The target is a Bacteroidota protein with a lipid/polyisoprenoid-binding YceI-like domain, and the site of interest is a patch of loops beside a stretch of helix.

Target sequence: MKRFIKIKTYILLLAGVALSLPATAQQHYELMGSQSLKVTGTSTLHDWEMVSEKSEGSASITLSGERIKEIASLSVSIPVNTLKSGKSGMDENAYKALKAKQHPNIHFELTTAQVDDLTIFAGGRLTIAGTARPVEFKVNYLVSGKNIRFKGSLPVTFSQFNMEPPTAVFGTIRTGNDLRISFETIFKQSNN

Starting binder, a helical minibinder of 64 residues: MSALEKMKAIIKILSKTNGSLAEALRAKLDKYSAAGDEEAIEQMLKELAKFEGDNEEIKKVFES

This is the structural model for those sequences.
Amino acid sequence: MKRFIKIKTYILLLAGVALSLPATAQQHYELMGSQSLKVTGTSTLHDWEMVSEKSEGSASITLSGERIKEIASLSVSIPVNTLKSGKSGMDENAYKALKAKQHPNIHFELTTAQVDDLTIFAGGRLTIAGTARPVEFKVNYLVSGKNIRFKGSLPVTFSQFNMEPPTAVFGTIRTGNDLRISFETIFKQSNN
Amino acid sequence: MSALEKMKAIIKILSKTNGSLAEALRAKLDKYSAAGDEEAIEQMLKELAKFEGDNEEIKKVFES
């Protein structure tokens, strides 16, 4: 009789310990408003930049402590009409070059992420002016509570996305083909 | 100021900081001026105003 009671007690203790083990869960994140995406480039007149502080995005991310373990999904959408240079004429010219009437958003969808400590080697599909292209770039991140800050940049070209660099003044002002996209974004964990 | 006079003033300002652009603009301006094409000169000025930049001297020419 005592042998069976000892076995039942032992089983209950093991079940209690098993129930106390933490589980790592994938969490939903949403892009916070008021972050910056910057596009920089050149021209025969001067270097220029355009900034957007309006975008939407979401991600599914698993953390282990203050490190990213896995990114199951991540996407960002940037309305083209939120890109501003401080010159309305330049903005209008850029929107034409971006084909904003037919393609009002720039879209990024993550396809691969190799996480190495605080660095991510990211791959994804970037859609600009209706043309999707694979891109690869390095991202640094920091976790702070429910927030994940991502910072990085990547070179792109107008021609890569089937865009023509804009010209003006009978071709005397020409935009350089080379561009740089720079970003610093905050994704906040959401409970839906 | 006429569009021709504004374009000449802008080219003079640009020649101080961007000689190659100033030369390209001068070549176009001289071509259209010699042809008497005032509409092209006005269009040059109008398009250049879209990209005025941060040069205060050039801004003053557009405002004259």
């Amino acid at each position: 009789m005592k042998r069976f009671i000892k076995i039942k007690t032992y089983i209950l203790l093991l079940a209690g310990v098993a129930l106390s083990l933490p589980a790592t869960a994938q969490q939903h994140y949403e892009l916070m408003g008021s972050q910056s995406l910057k596009v920089t480039g050149t021209s025969t007149l001067h270097d220029w930049e355009m900034v957007s502080e309006k975008s939407e995005g979401s991600a599914s991310i698993t953390l282990s402590g203050e490190r990213i373990k896995e990114i199951a999904s991540l996407s960002v959408s940037i309305p083209v009409n939120t890109l501003k240079s401080g010159k309305s004429g330049m903005d209008e010219n850029a929107y034409k070059a971006l084909k904003a009437k037919q393609h009002p958003n720039i879209h990024f969808e993550l396809t691969t992420a190799q996480v190495d400590d605080l660095t991510i080697f990211a791959g994804g599909r970037l859609t600009i002016a209706g043309t999707a292209r694979p891109v690869e770039f390095k991202v640094n991140y920091l976790v702070s509570g429910k927030n994940i800050r991502f910072k990085g940049s990547l070179p792109v070209t107008f021609s890569q996305f089937n865009m023509e660099p804009p010209t003006a003044v009978f071709g005397t002002i020409r935009t350089g083909n080379d561009l740089r996209i720079s970003f610093e974004t905050i994704f906040k964990q959401s409970n839906n | 100021m006429s569009a021709l006079e504004k374009m000449k003033a802008i080219i003079k300002i640009l020649s101080k900081t961007n000689g190659s652009l100033a030369e390209a603009l001068r070549a176009k301006l001289d071509k259209y001026s010699a042809a008497g094409d005032e509409e092209a000169i006005e269009q040059m000025l109008k398009e250049l105003a879209k990209f005025e930049g941060d040069n205060e001297e050039i801004k003053k020419v557009f405002e004259s």

On the target, the loops supply T44 to H46, G86, K87, A168 to F170, T172 and I173, while the helix supplies S88 to M90 and N93. All structures and binding outcomes here are predictions, with no measured affinities behind them. Each mutant is made from, and compared with, the best design so far, called the template. The first template is the starting binder, which the model cannot place on the target with confidence.

The first mutant, A40→Y in binder helix 3, leaves predicted binding about the same. A large aromatic replaces a methyl group, but the binder's position stays uncertain, and the template keeps its alanine.

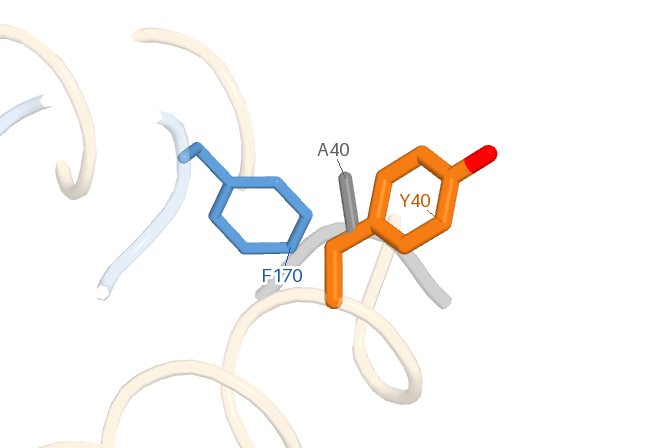
A40→Y near target F170, with the old side chain in gray, the new one in orange and the target in blue. Throughout, dashed lines are the polar contacts of just the one model drawn; only those that persist from model to model count as bonds in the text.

With M44→D and E47→Q in helix 3 and E52→L in the following loop, the binder is predicted to bind worse. Trading a hydrophobic methionine for a charge may be costly, but there is no dependable interface on which to judge any of the three.

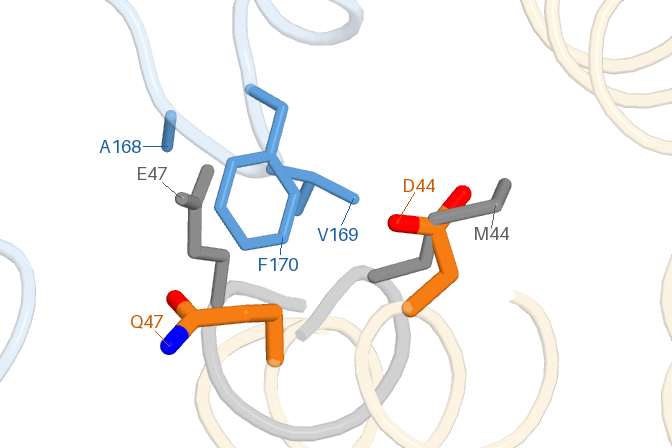
E47→Q and M44→D with target A168, V169 and F170.

Combining A24→G and K28→D in helix 2, F51→L in helix 3 and the loop mutation D54→I is expected to reduce affinity. Glycine and aspartate are both poor helix formers, so helix 2 may suffer, though the binder remains unplaced and the four effects cannot be separated.

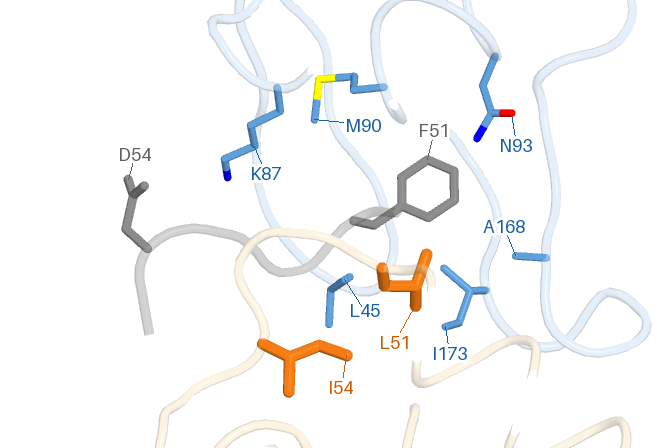
F51→L and D54→I with target residues including L45, K87, M90 and I173.

Next come N18→Y, in the loop after helix 1, and E47→R, L48→M and F51→R in helix 3. Predicted binding is weaker. Helix 3 becomes markedly more positive, but no reliable contacts emerge to explain the result.

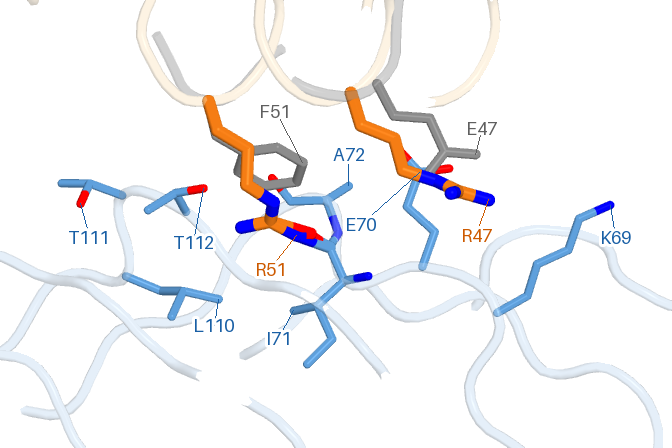
F51→R and E47→R near target K69 to A72 and L110 to T112, with the old binder overlaid on the new pose.

Y32→W, in helix 2, makes no real difference to predicted affinity. The tryptophan does settle against target F170, where the tyrosine had no assignable partner, but this aromatic pairing brings no clear gain and is not kept.

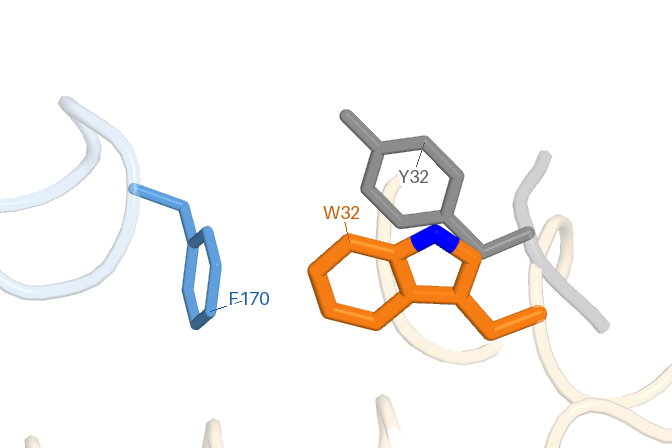
Y32→W with target F170.

L48→I, in helix 3, is about as likely to bind as the template, by the model. One aliphatic isomer replaces another, and the binding mode remains unresolved.

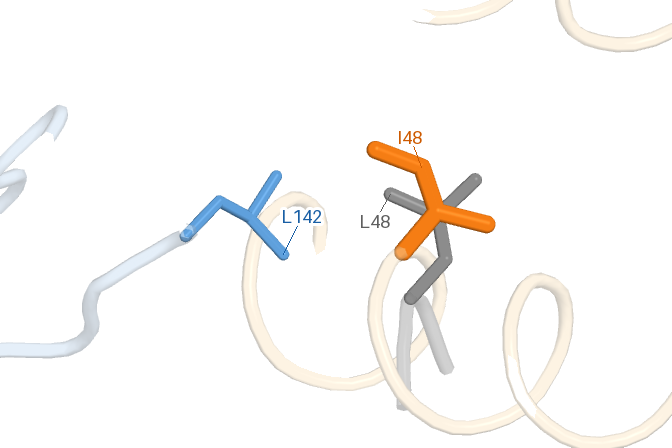
L48→I near target L142, with the old binder overlaid on the new pose.

A35→P is predicted to bind worse. Proline lacks the amide hydrogen that a helix uses and may distort the end of helix 2, though no trustworthy contacts are available to support that reading.

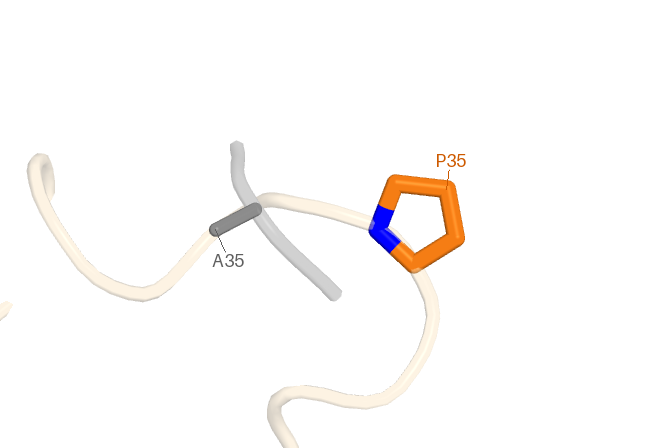
A35→P, with the old binder overlaid on the new pose and no target residue close enough to draw.

F51→L alone is expected to enhance affinity greatly. The binder now docks, with L51 against G89 and M90 of the target helix. Leucine presumably fits a space that suits the broad, rigid phenyl ring poorly. The same mutation was in the third mutant, where its companions apparently masked the benefit. This becomes the template.

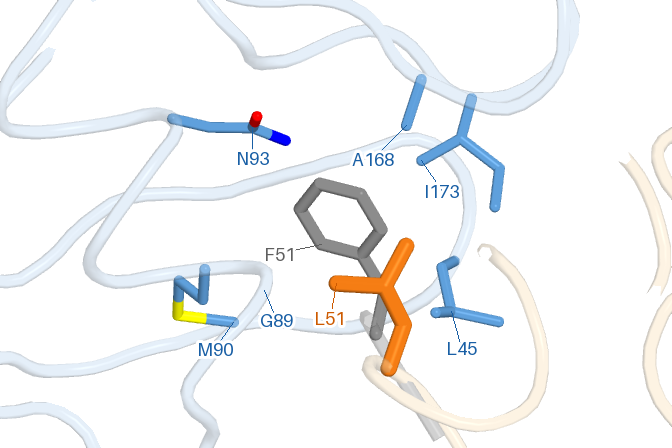
F51→L with target residues including L45, G89, M90 and I173.

With G53→E, in the loop after helix 3, predicted binding is stronger. Glycine made no lasting contact, whereas glutamate hydrogen-bonds to both the backbone and the side chain of target S88. That serine lies at the start of a helix, where exposed amide groups generally welcome a carboxylate. E53 is carried forward.

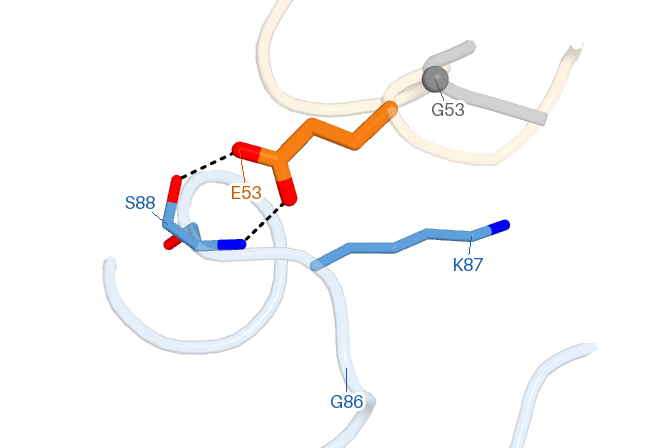
G53→E with target G86, K87 and S88.

The mutant carrying L21→V in helix 2, E47→R and E53→D is less likely to bind, by the model. L21 lay against target L45, T172 and I173, while the smaller valine reaches only T44 and L45. R47 rests on V169 and F170 but lacks the hydrogen bond that E47 made to the V169 backbone. D53, a methylene shorter than glutamate, loses the S88 bonds and only grazes G86 and K87. Binder K28 also loses its bond to the F170 backbone, and A40 its contact with that residue. The lost hydrogen bonds are a plausible cause, but no single mutation is isolated.

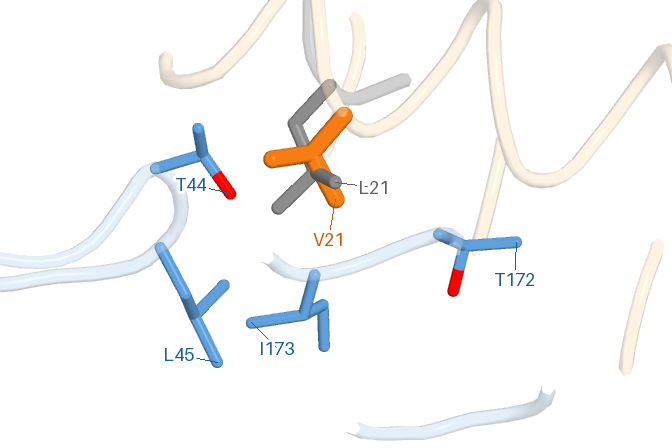
L21→V with target T44, L45, T172 and I173.

Together, Y32→F, A40→S and E52→S are predicted to bind better. Positions 32 and 40 both stay against target F170, while S52 gives up the contact that E52 had with L45. Binder K50 gains a backbone-to-backbone hydrogen bond with target G89, and K28 loses its bond to the F170 backbone. A slight reseating of helix 3 may be the benefit, though the credit cannot be divided. All three enter the template.

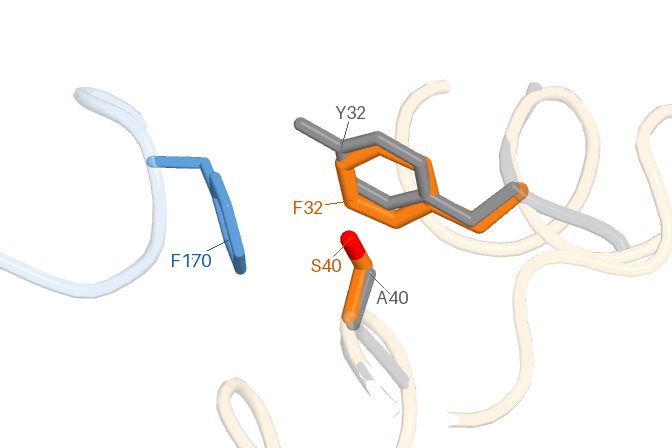
Y32→F and A40→S with target F170.

Predicted affinity is essentially unchanged by L21→V, L25→M in helix 2 and K46→Y in helix 3. V21 touches only target T44, giving up L45, T172 and I173, while M25 adds I173 to the V169 and T172 contacts of the leucine. Neither residue at 46 engages the target. Binder N18 loses its bond to the T44 backbone, and K50 its packing against G89. The longer methionine may offset the shorter valine, but the template stands.

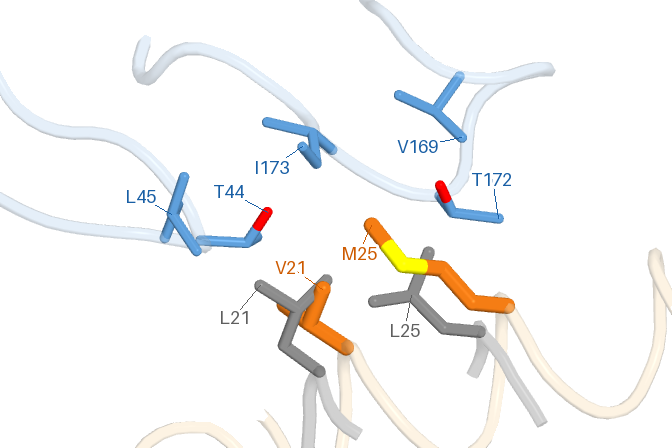
L21→V and L25→M with target T44, L45, V169, T172 and I173.

N18→W is expected to reduce affinity sharply. The asparagine hydrogen-bonded to the backbone of target T44 and L45. Tryptophan keeps a bond to L45 and leans against it, but loses T44. The previous mutant shed that bond with no net penalty, so the contacts do not fully explain the drop. The bulky indole may be hard to accommodate where the two loops meet.

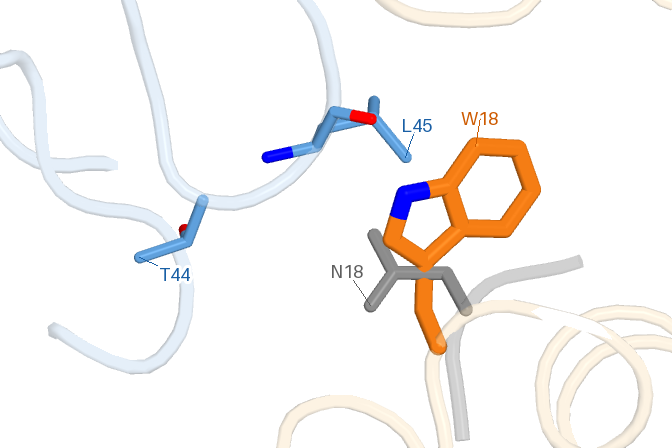
N18→W with target T44 and L45.

Predicted binding is stronger with L14→W in helix 1, L48→I and K50→G in helix 3, and K59→M in helix 4. W14 makes real contact with target L45, which the leucine only brushed, and I48 stays against V169. G50 retains the backbone bond to G89 but gives up the lysine's packing there and its salt bridge to target E92. Position 59 has no steady partner either way, and binder E53 now also lies along K87. Better burial of L45 and a closer approach to the target helix are both plausible reasons. The template takes all four.

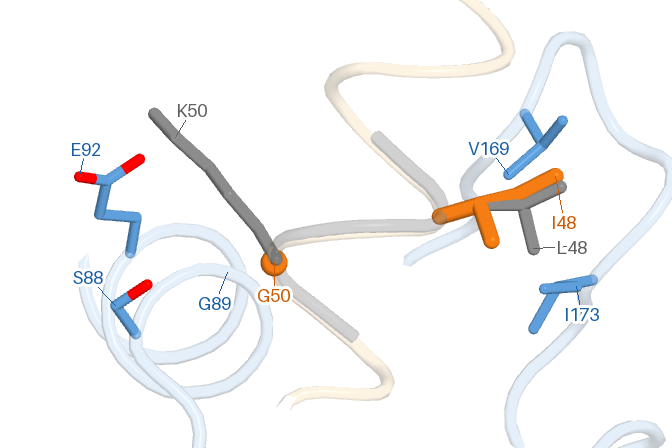
K50→G and L48→I with target S88, G89, E92, V169 and I173.

L25→Y, F32→E, S40→L and D54→Y together make binding far less likely, by the model, which can no longer place the binder reliably. In the template, L25 meets target V169 and T172, F32 and S40 flank F170, and D54 forms a salt bridge with K87. The mutant puts a charge and extra bulk against a hydrophobic loop and removes the acid from the salt bridge, any of which could contribute.

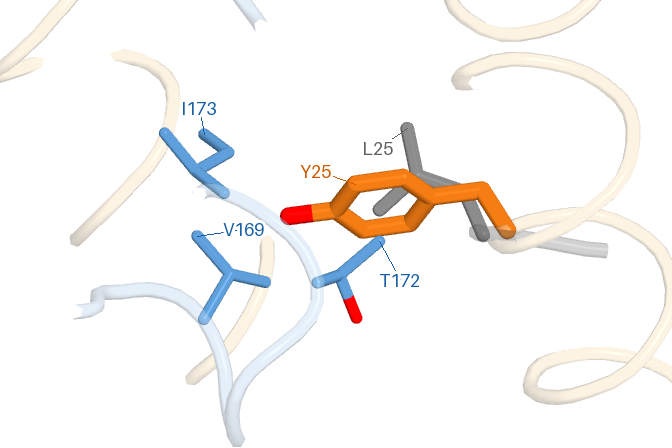
L25→Y with target V169, T172 and I173.

The mutant with F32→Y, S40→A, G50→K and E53→D is predicted to bind much worse. Y32 and A40 still touch target F170, K50 keeps the G89 backbone bond and regains the E92 salt bridge, and binder K28 again bonds to the F170 backbone. However, D53 loses the S88 hydrogen bonds and only skims G86 to S88, and L25 leaves V169. The short aspartate is a likely contributor, since both mutants containing it fare worse, but three reversions accompany it here.

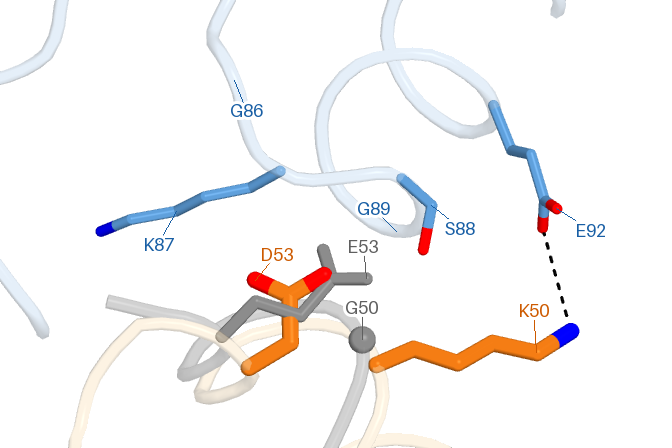
E53→D and G50→K with target G86 to G89 and E92.

The best design is therefore the fourteenth mutant, which carries L14→W, Y32→F, A40→S, L48→I, K50→G, F51→L, E52→S, G53→E and K59→M. It has a confidently modelled interface and is predicted to bind far better than the start.

Final sequence: MSALEKMKAIIKIWSKTNGSLAEALRAKLDKFSAAGDEESIEQMLKEIAGLSEDNEEIMKVFES

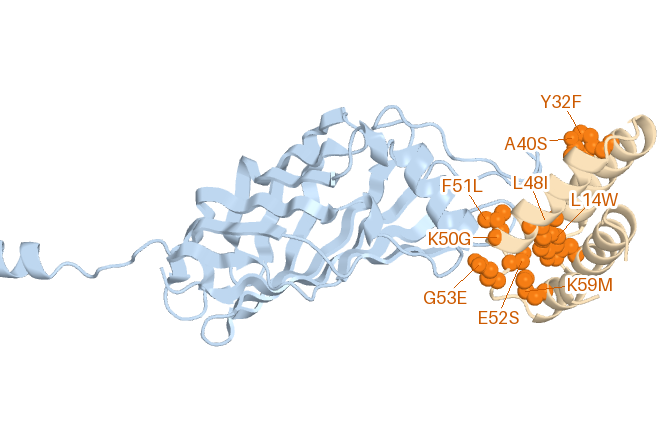
The final complex, with the target in pale blue, the binder in pale orange and the mutated side chains as orange spheres.

The predictions favor a binder that engages three parts of this target. Around the target helix, the best evidence is for leucine at binder position 51, against M90, and glutamate at 53, long enough to hydrogen-bond to S88. Beside them, G50 bonds to G89 through its backbone and D54 pairs with K87. The target loop bearing V169, F170 and T172 is covered by a largely hydrophobic face of L21, A24, L25, F32, M44 and I48, edged by K28, S40 and Q43, with E47 bonding to the V169 backbone. At target T44 and L45, the model favors the compact, polar N18 for backbone hydrogen bonding, with W14 and L21 covering L45.

The clearest things to avoid are phenylalanine at 51, glycine at 53 and tryptophan at 18. Aspartate at 53, arginine at 47, and charge at 32 with extra bulk at 25 and 40 also look unfavorable in the predictions, though each appears only alongside other mutations.